# Refining a minibinder against an SseB N-terminal domain

The surface this binder covers has three parts: an exposed strand edge, a neighboring hydrophobic patch, and a groove between helices. It belongs to an SseB protein N-terminal domain-containing protein from Cyanobacteriota. The 66-residue minibinder lays a strand along the edge, a loop over the patch and a helix in the groove.

Target sequence: MDLEAQLQALIDEAPQDGSMPEVVANAVVPVLRAIAEQLQQREYYILQTIDGRWMLTALRDPERPEREKQAIYAFATHQDAARFQGSADPQAMAAPVPVAHVLFQLFAMEAADSVVVLDAPGSLSDGIELPRRQLQALIEQQLEQDRGSQESAPSDWA

Starting binder: PPPPLEREIHVKVPLRRFDLNGKGLSKLEERWEAVRQAPAPKEEDEDEELSRRERFYKKLFKLYKR

The predicted pose of the binder on its target:
């Protein structure tokens, strides 16, 4: 599925409350598009349990071992995900997830600190990282632009 | 085939220009080590996929209302 179709699906699935589809279209979609256009794949493989819970990878800085962060790993190929997981854990499987949905889930998944995207097939190093807080900040910035615009022009009232 | 509703899928996505200039993305430093994996904590006991979507839109709604 191409990127624009993925983004439109997020709008279509938003609550039909008169506001939220437009908020998604104006504040969320531009941020997700800008990020996804810098990435190489339209789908990434995510390690997931059979019941659909995403696997989080604890990353530790060996120079500062008290520092850990939880990352969603997003792989360019099924083979890369399988190599990262190894043969020891049959509880988790790699399944393809549209890039827009990966970013969408990062925004909502408070247990995750970031997503690490491995865009080079065959490599398990050189990941590109997006912190969840950065994604939130970018979306909040767009929301503030929209709120200012709507406050100056009330749409309808009795 | 059912008649088209008022949905215009490919024309409903606003094409606002958003210049990211690389903000938000960076190379993960090589020193980080993966030390374990675990499933994300359980969010709800009912339908986990629907619960995640509902939480996303609730979070977005809170930010919008502020």
């Amino acid at each position: 599925m191409d990127l624009e179709a993925q983004l439109q699906a997020l709008i279509d699935e938003a609550p039909q409350d008169g506001s939220m589809p437009e908020v998604v279209a104006n504040a969320v979609v531009p941020v997700l598009r800008a990020i996804a256009e810098q990435l190489q794949q339209r789908e990434y493989y995510i390690l997931q349990t059979i019941d659909g819970r995403w696997m989080l990878t604890a990353l530790r800085d060996p120079e500062r071992p008290e520092r850990e962060k939880q990352a969603i790993y997003a792989f360019a190929t099924h083979q890369d995900a399988a190599r990262f997981q190894g043969s020891a854990d049959p509880q988790a499987m790699a399944a393809p997830v549209p890039v827009a949905h990966v970013l969408f889930q990062l925004f909502a998944m408070e247990a995750a600190d970031s997503v690490v995207v491995l865009d080079a097939p065959g490599s398990l190093s050189d990941g590109i990282e997006l912190p969840r807080r950065q994604l939130q900040a970018l979306i909040e910035q767009q929301l503030e632009q929209d709120r200012g615009s709507q406050e100056s022009a009330p749409s309808d009232w009795a | 085939p059912p008649p088209p509703l008022e949905r215009e899928i490919h024309v409903k996505v606003p094409l606002r220009r958003f210049d990211l200039n690389g903000k938000g993305l960076s190379k993960l430093e090589e020193r980080w080590e993966a030390v374990r994996q675990a499933p994300a904590p359980k969010e709800e006991d009912e339908d986990e996929e629907l619960s995640r979507r509902e939480r996303f839109y609730k979070k977005l709604f809170k930010l919008y209302k502020r």

All structures here are predicted, and each outcome is computed from the modelled interface rather than measured.

Each round edits the parent, meaning the best design so far, and is compared with it. Edited residues are always the binder's, and the residues they touch are the target's.

## The helix and the loop over the patch

Round 1 makes the edit F56->T in the binder's helix, where the phenylalanine rests against target F104, F107 and A108. The design comes out ahead in the prediction and becomes the parent. Threonine keeps those neighbors and adds a hydrogen bond to Q105. A small side chain with both a methyl and a hydroxyl may suit this partly polar spot better than a ring.

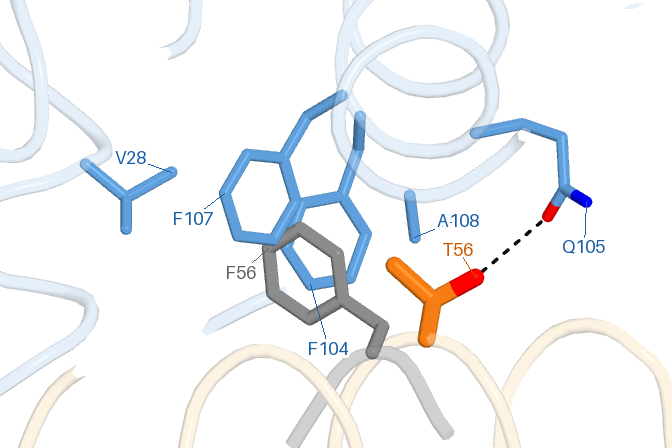
F56->T, with the old side chain in gray, the new one in orange, and target residues including F104, Q105, F107 and A108 in blue. Only one of the repeated predictions is pictured each time, with dashes for its possible hydrogen bonds; the text goes by what most predictions agree on, which may be fewer bonds.

Round 2 tries L25->I at a loop position that leans on target I128. The prediction puts it ahead, so the edit is carried forward. Isoleucine touches the same residue, and the contacts do not explain the gain. The bond from binder T56 to Q105 even disappears, a warning against resting too much on one modelled hydrogen bond.

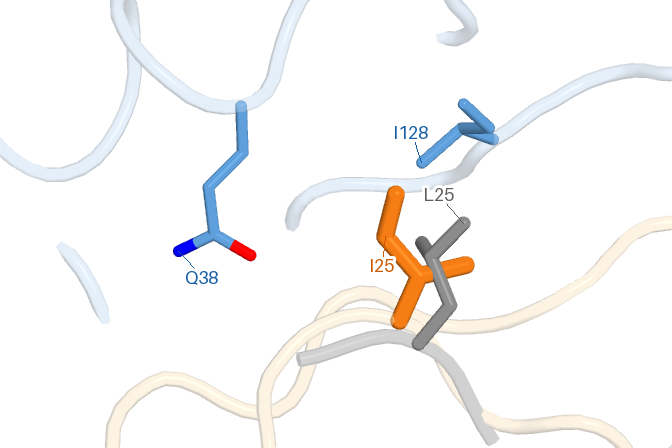
L25->I beside target Q38 and I128.

Round 3 returns to the helix with Y57->R. The tyrosine hydrogen-bonds to the backbone of target L10 and nestles among E13, A14, P15, V24 and F104. This design comes out far behind. The binder shifts, and the arginine ends up by L143, forming a salt bridge with E140. A flexible, charged chain probably cannot replace a ring that both fills the pocket and bonds to its backbone.

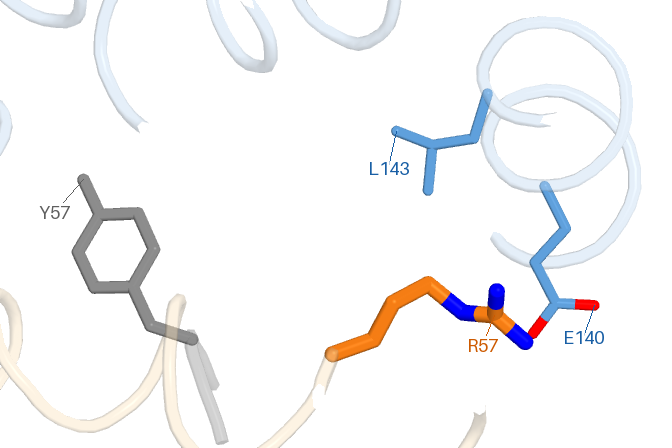
Y57->R near target E140 and L143, with the old binder overlaid on the new pose.

## The strand beside the patch, and the helix rim

Round 4 combines F18->L, K42->P, R53->L and Y64->R. Binder F18 covers target I35, Q38, L39, I128 and L130 and pairs its backbone with E129, while binder K42 touches target R53. Binder R53 meets L10, F104, E13 and H101, and Y64 lies on M20, V23 and L143.

The combination falls behind in the prediction. In a shifted pose, L18 leaves the patch and pairs with G127, P42 stays on target R53, L53 keeps only F104, and R64 meets S19, V23 and R147. The uncovered patch may matter, but no single edit can be blamed.

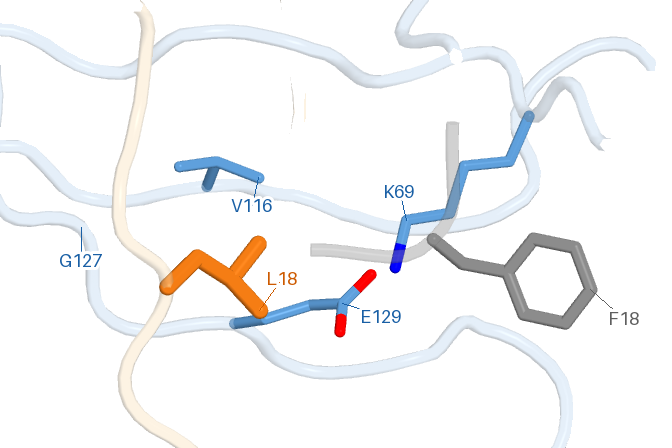
F18->L with target K69, V116, G127 and E129, the old binder overlaid on the new pose.

In round 5, L15->R replaces a strand leucine that sits against target V116, G127 and E129. The result is about level, and the parent stays. The pose changes considerably, however, leaving the arginine just grazing R33. A similar outcome need not mean a similar interface.

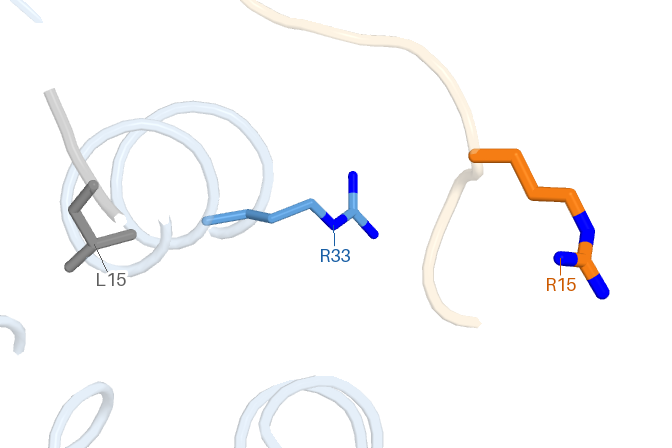
L15->R near target R33, with the old binder overlaid on the new pose.

Round 6 brings L20->I, N21->Q, K42->L and F61->I. Binder L20 touches target I35, L130, Q134 and L138, and N21 only brushes L138. Binder K42 rests on target R53, and F61 on M20. The prediction hardly moves, so none is kept. I20 retains I35 and L138, Q21 remains peripheral, and the other two keep their partners, which suggests that exact shape matters little here.

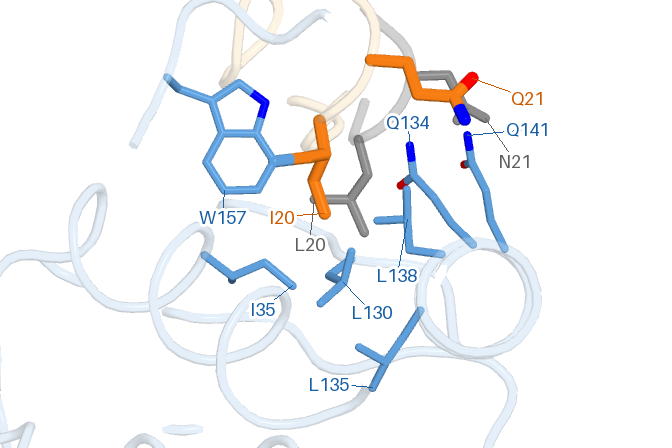
L20->I and N21->Q near target I35, L130, Q134, L138 and Q141.

Round 7 pairs I9->Y with L63->W. The isoleucine lies at the fringe of target T57 and F84, and the leucine contacts F107 and E140. The pair comes out behind. Tryptophan extends its reach to Q136, I139 and L143, while tyrosine finds no consistent partner. Either ring could be a poor fit, and touching more of the target does not ensure a gain.

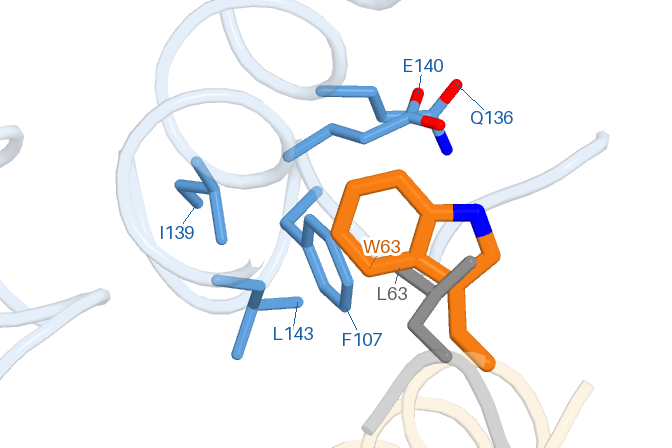
L63->W among target F107, Q136, I139, E140 and L143.

Round 8 takes just R53->L and Y64->R. The binder's arginine has a salt bridge to target E13, a hydrogen bond to H101 and contacts with L10 and F104; the tyrosine covers M20, V23 and L143. The design draws level with the parent, which stays. L53 lies against H101 and F104, and R64 touches V23 and bonds through its backbone to R147. These two edits alone therefore do not account for round 4.

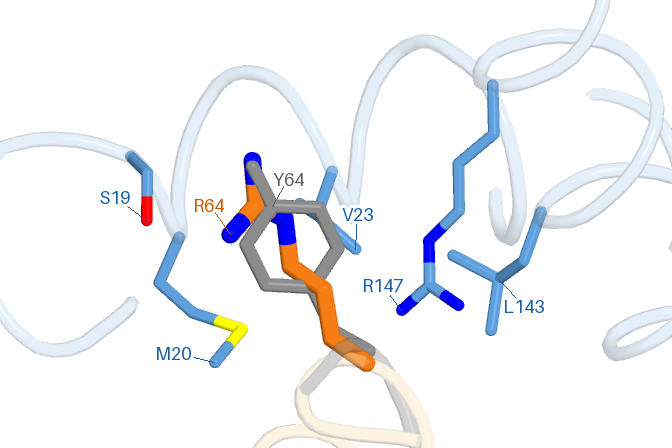
Y64->R with target S19, M20, V23, L143 and R147.

## Strand pairing and the ends of the helix

Round 9 introduces P14->T and R52->L. The proline, in a strand, touches target S125, and the arginine, early in the helix, touches Q105. Together they come out ahead in the prediction, giving a new parent. T14 makes backbone hydrogen bonds with S125 and G127, and L52 settles against W54, Q105 and M109. Threonine supplies the backbone NH that proline lacks, and leucine suits a largely nonpolar corner. Either or both could explain the gain.

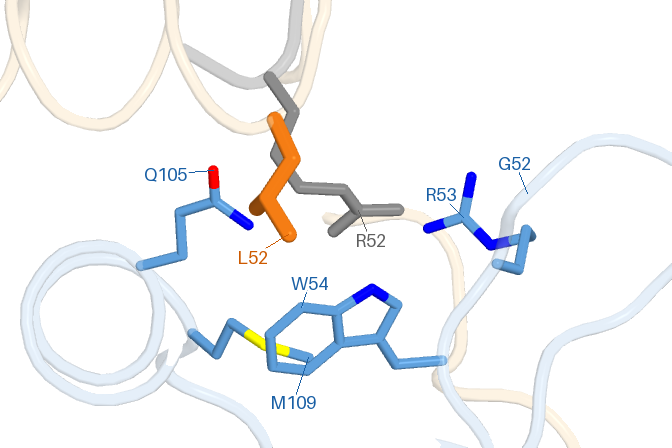
R52->L beside target W54, Q105 and M109.

Round 10 makes V13->N, L15->A, L20->M and Y64->Q. In the parent, V13 touches target S125; L15 meets V116, G127 and E129; and L20 contacts I35, L130, Q134 and L138. Y64 lies on M20 and V23 and bonds through its backbone to R147.

The prediction places this design far behind. N13 hydrogen-bonds to Y73, A15 keeps only G127, M20 of the binder retains I35 and L138, and Q64 exchanges target M20 for a bond to S19. Thinning the nonpolar contact in several places at once may be the cost, though the edits cannot be separated.

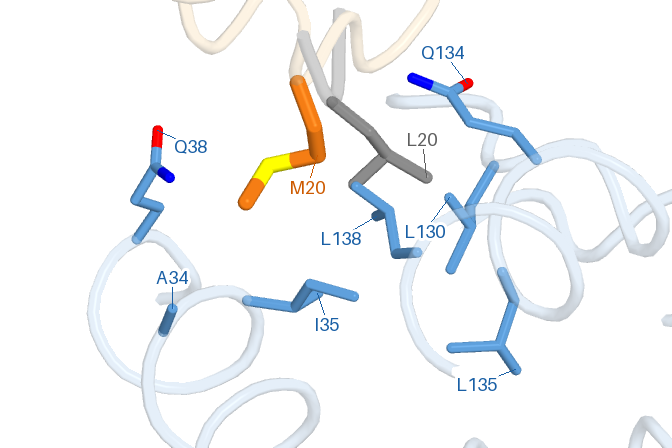
L20->M near target I35, L130, Q134 and L138.

Round 11 tests K23->G, at a loop lysine that scarcely reaches target Q38. It comes out even and is not kept. Glycine is just as marginal, so the lysine side chain appears to contribute little.

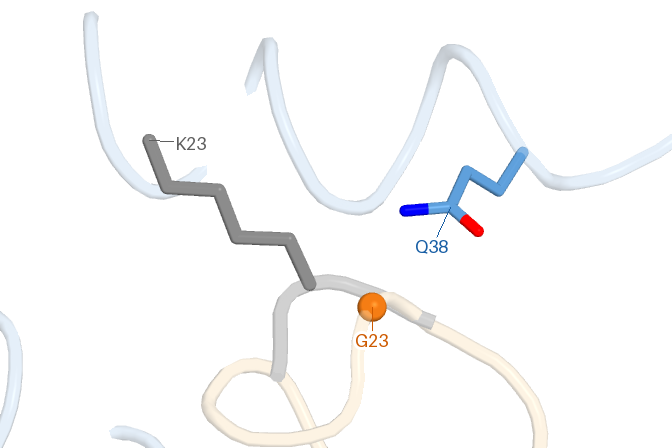
K23->G near target Q38.

## The strand edge and its flanking loops

In round 12, Q37->M replaces a strand glutamine that touches target M55 and hydrogen-bonds to T57. The prediction is essentially unchanged, as is the parent. Methionine lies against T57, F84 and Q85, perhaps making up in nonpolar contact what it loses in hydrogen bonding.

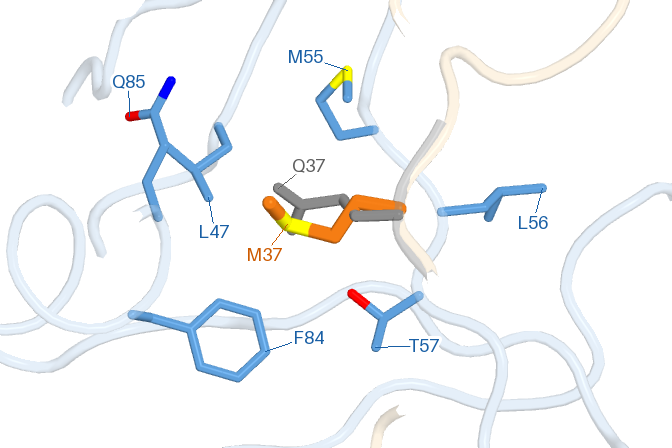
Q37->M among target M55, T57, F84 and Q85.

Round 13 joins R16->E with E33->F. Both residues pair with the target through their backbones, R16 with G127 and E129, and E33 with R60. The design lands far behind in the prediction. All that pairing survives and F33 adds a contact with P62, so the contacts do not explain the drop. One possibility is that glutamate is unwelcome along a target strand that already carries D126 and E129.

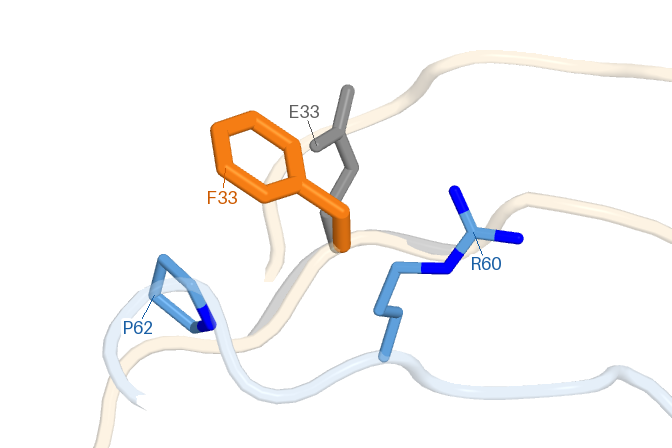
E33->F beside target R60 and P62.

Round 14 applies F18->L and F61->D. Binder F18 covers target I35, Q38, I128 and L130 and pairs with E129, while F61 touches M20. This one comes out level, and neither edit is kept. L18 holds all its partners except L130, and D61 stays on M20 despite approaching the like-charged D17. Leucine can evidently serve on the patch, so round 4's loss may stem from K42->P or from that particular combination.

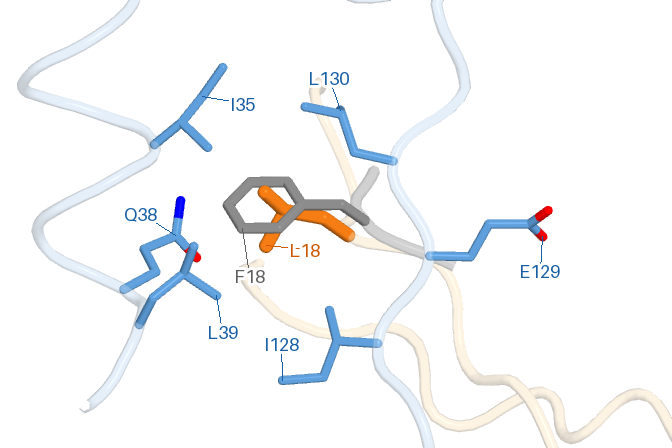
F18->L against target I35, Q38, I128, E129 and L130.

Round 15 makes L5->G near the binder's N terminus, where leucine touches target T49 and Q91. The prediction shows no real difference, and the parent stands. Glycine only skims M55, suggesting that the leucine's contacts are dispensable.

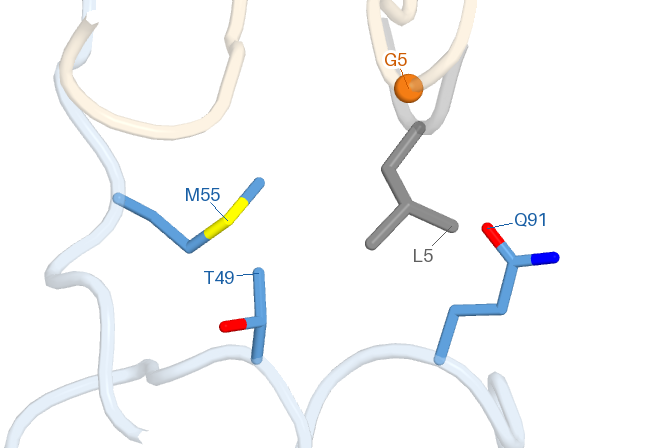
L5->G with target T49, M55 and Q91.

Round 16 combines V35->D and E43->R. The valine pairs its backbone with target A58 and rests on A58 and R60. The glutamate bonds to the backbone of E110, close to that residue's matching charge. The design comes out behind, even though D35 forms a salt bridge with R60 and R43 forms one with E110. Aspartate also sits near the negative E68, gives up valine's packing and is a poor strand former. Those costs could outweigh the bridges, although the arginine may share the blame.

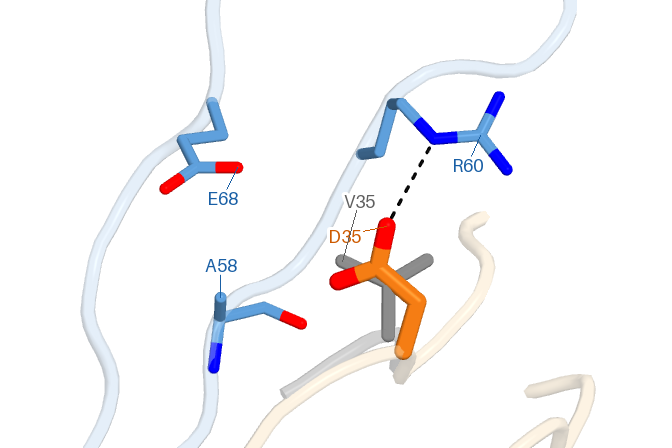
V35->D beside target A58, R60 and E68.

## Around target F84 and the groove

Round 17 makes R7->A, I9->V, Q37->M and R53->L. Binder R7 bonds to the backbone of target F84 and Q85 and forms a salt bridge with D89. I9 touches F84, and Q37 meets M55 and T57. Binder R53 contacts L10 and F104 and makes polar links to E13, H101 and Q105.

This set comes out ahead in the prediction and becomes the parent. A7 barely reaches A88, V9 stays on F84, M37 lies on F84 and Q85, and L53 fits against H101, F104 and Q105. Trading exposed polar links for nonpolar contact may help. Still, Q37->M was level alone and R53->L was level alongside Y64->R, so the credit stays with the group.

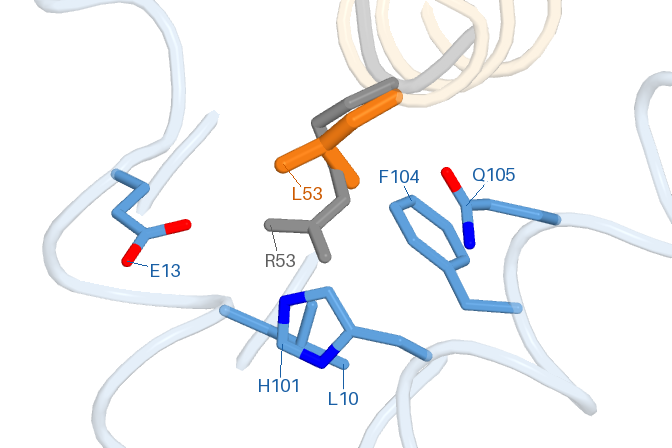
R53->L with target L10, E13, H101, F104 and Q105.

Round 18 tries E46->Y and R55->Y. Binder E46 forms a salt bridge with target R53, and binder R55 lies close to that same positive charge. The prediction leaves the pair behind the parent. Y55 gains a contact with A108, but Y46 has no lasting partner. Losing the bridge may cost more than removing the repulsion returns.

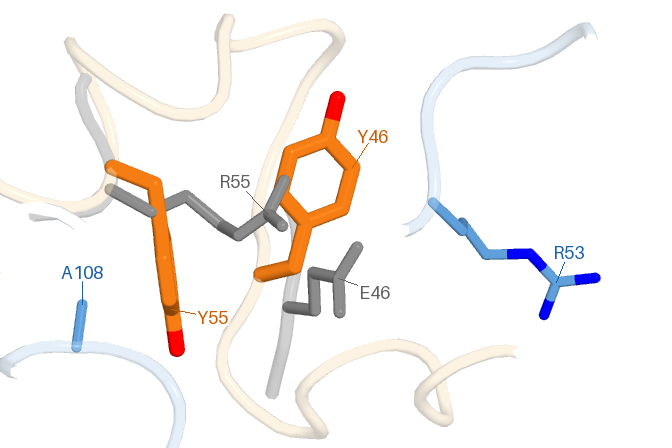
R55->Y and E46->Y near target R53 and A108.

Round 19 makes M37->I, where the methionine touches target F84 and Q85. It comes out about even, so methionine stays. Isoleucine contacts M55, T57 and F84, suggesting that this site accepts several shapes.

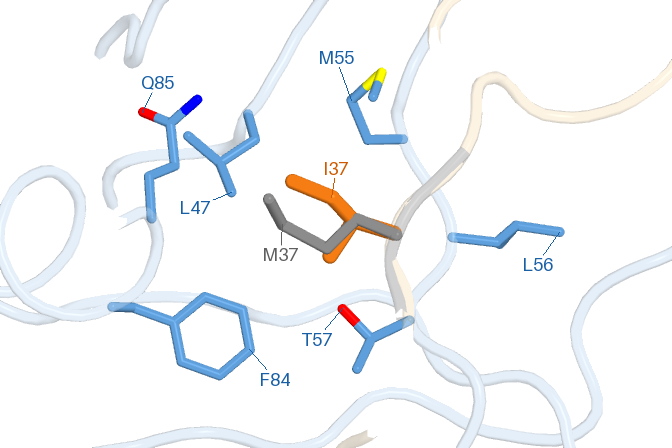
M37->I among target M55, T57, F84 and Q85.

## What the target wants

The best design overall is the one from round 17, which comes out far ahead of the start in the prediction. It carries R7->A, I9->V, P14->T, L25->I, Q37->M, R52->L, R53->L and F56->T.

Final binder: PPPPLEAEVHVKVTLRRFDLNGKGISKLEERWEAVRMAPAPKEEDEDEELSLLERTYKKLFKLYKR

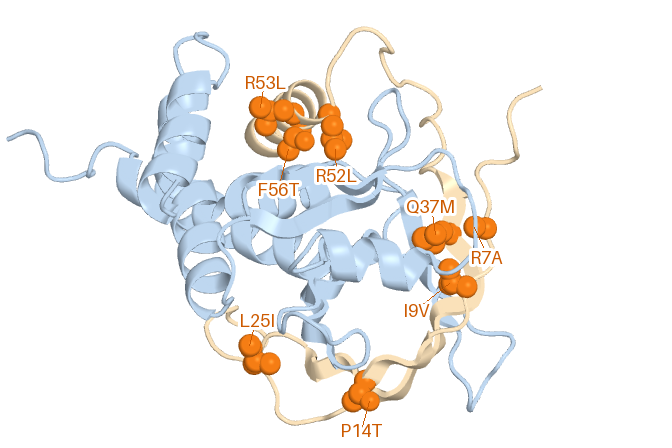
The final complex, with the target in pale blue, the binder in pale orange and side chains that differ from the start as orange spheres.

The predictions favor a binder that pairs its backbone with two target strands: positions 14 to 18 along target S125 to E129, and positions 33 to 40 along target W54 to R60. Strand-friendly residues such as binder T14 and V35 appear in the preferred design. Binder F18, or a leucine there, covers the patch at target I35 and I128, with isoleucine favored at position 25.

In the helix, the clearest preferences are tyrosine over arginine at 57, in the pocket by target L10, V24 and F104, and threonine over phenylalanine at 56. Leucines at binder 52 and 53 line the surface around target W54, F104 and M109, though both arrived with other edits. Binder positions 5, 23, 37 and 61 look tolerant.

The predictions disfavor giving up close packing for a salt bridge. With less certainty, since these edits came in groups, they also argue against acids at binder 16 and 35, added aromatic bulk at 9, 33, 46, 55 or 63, and stripping several nonpolar contacts at once.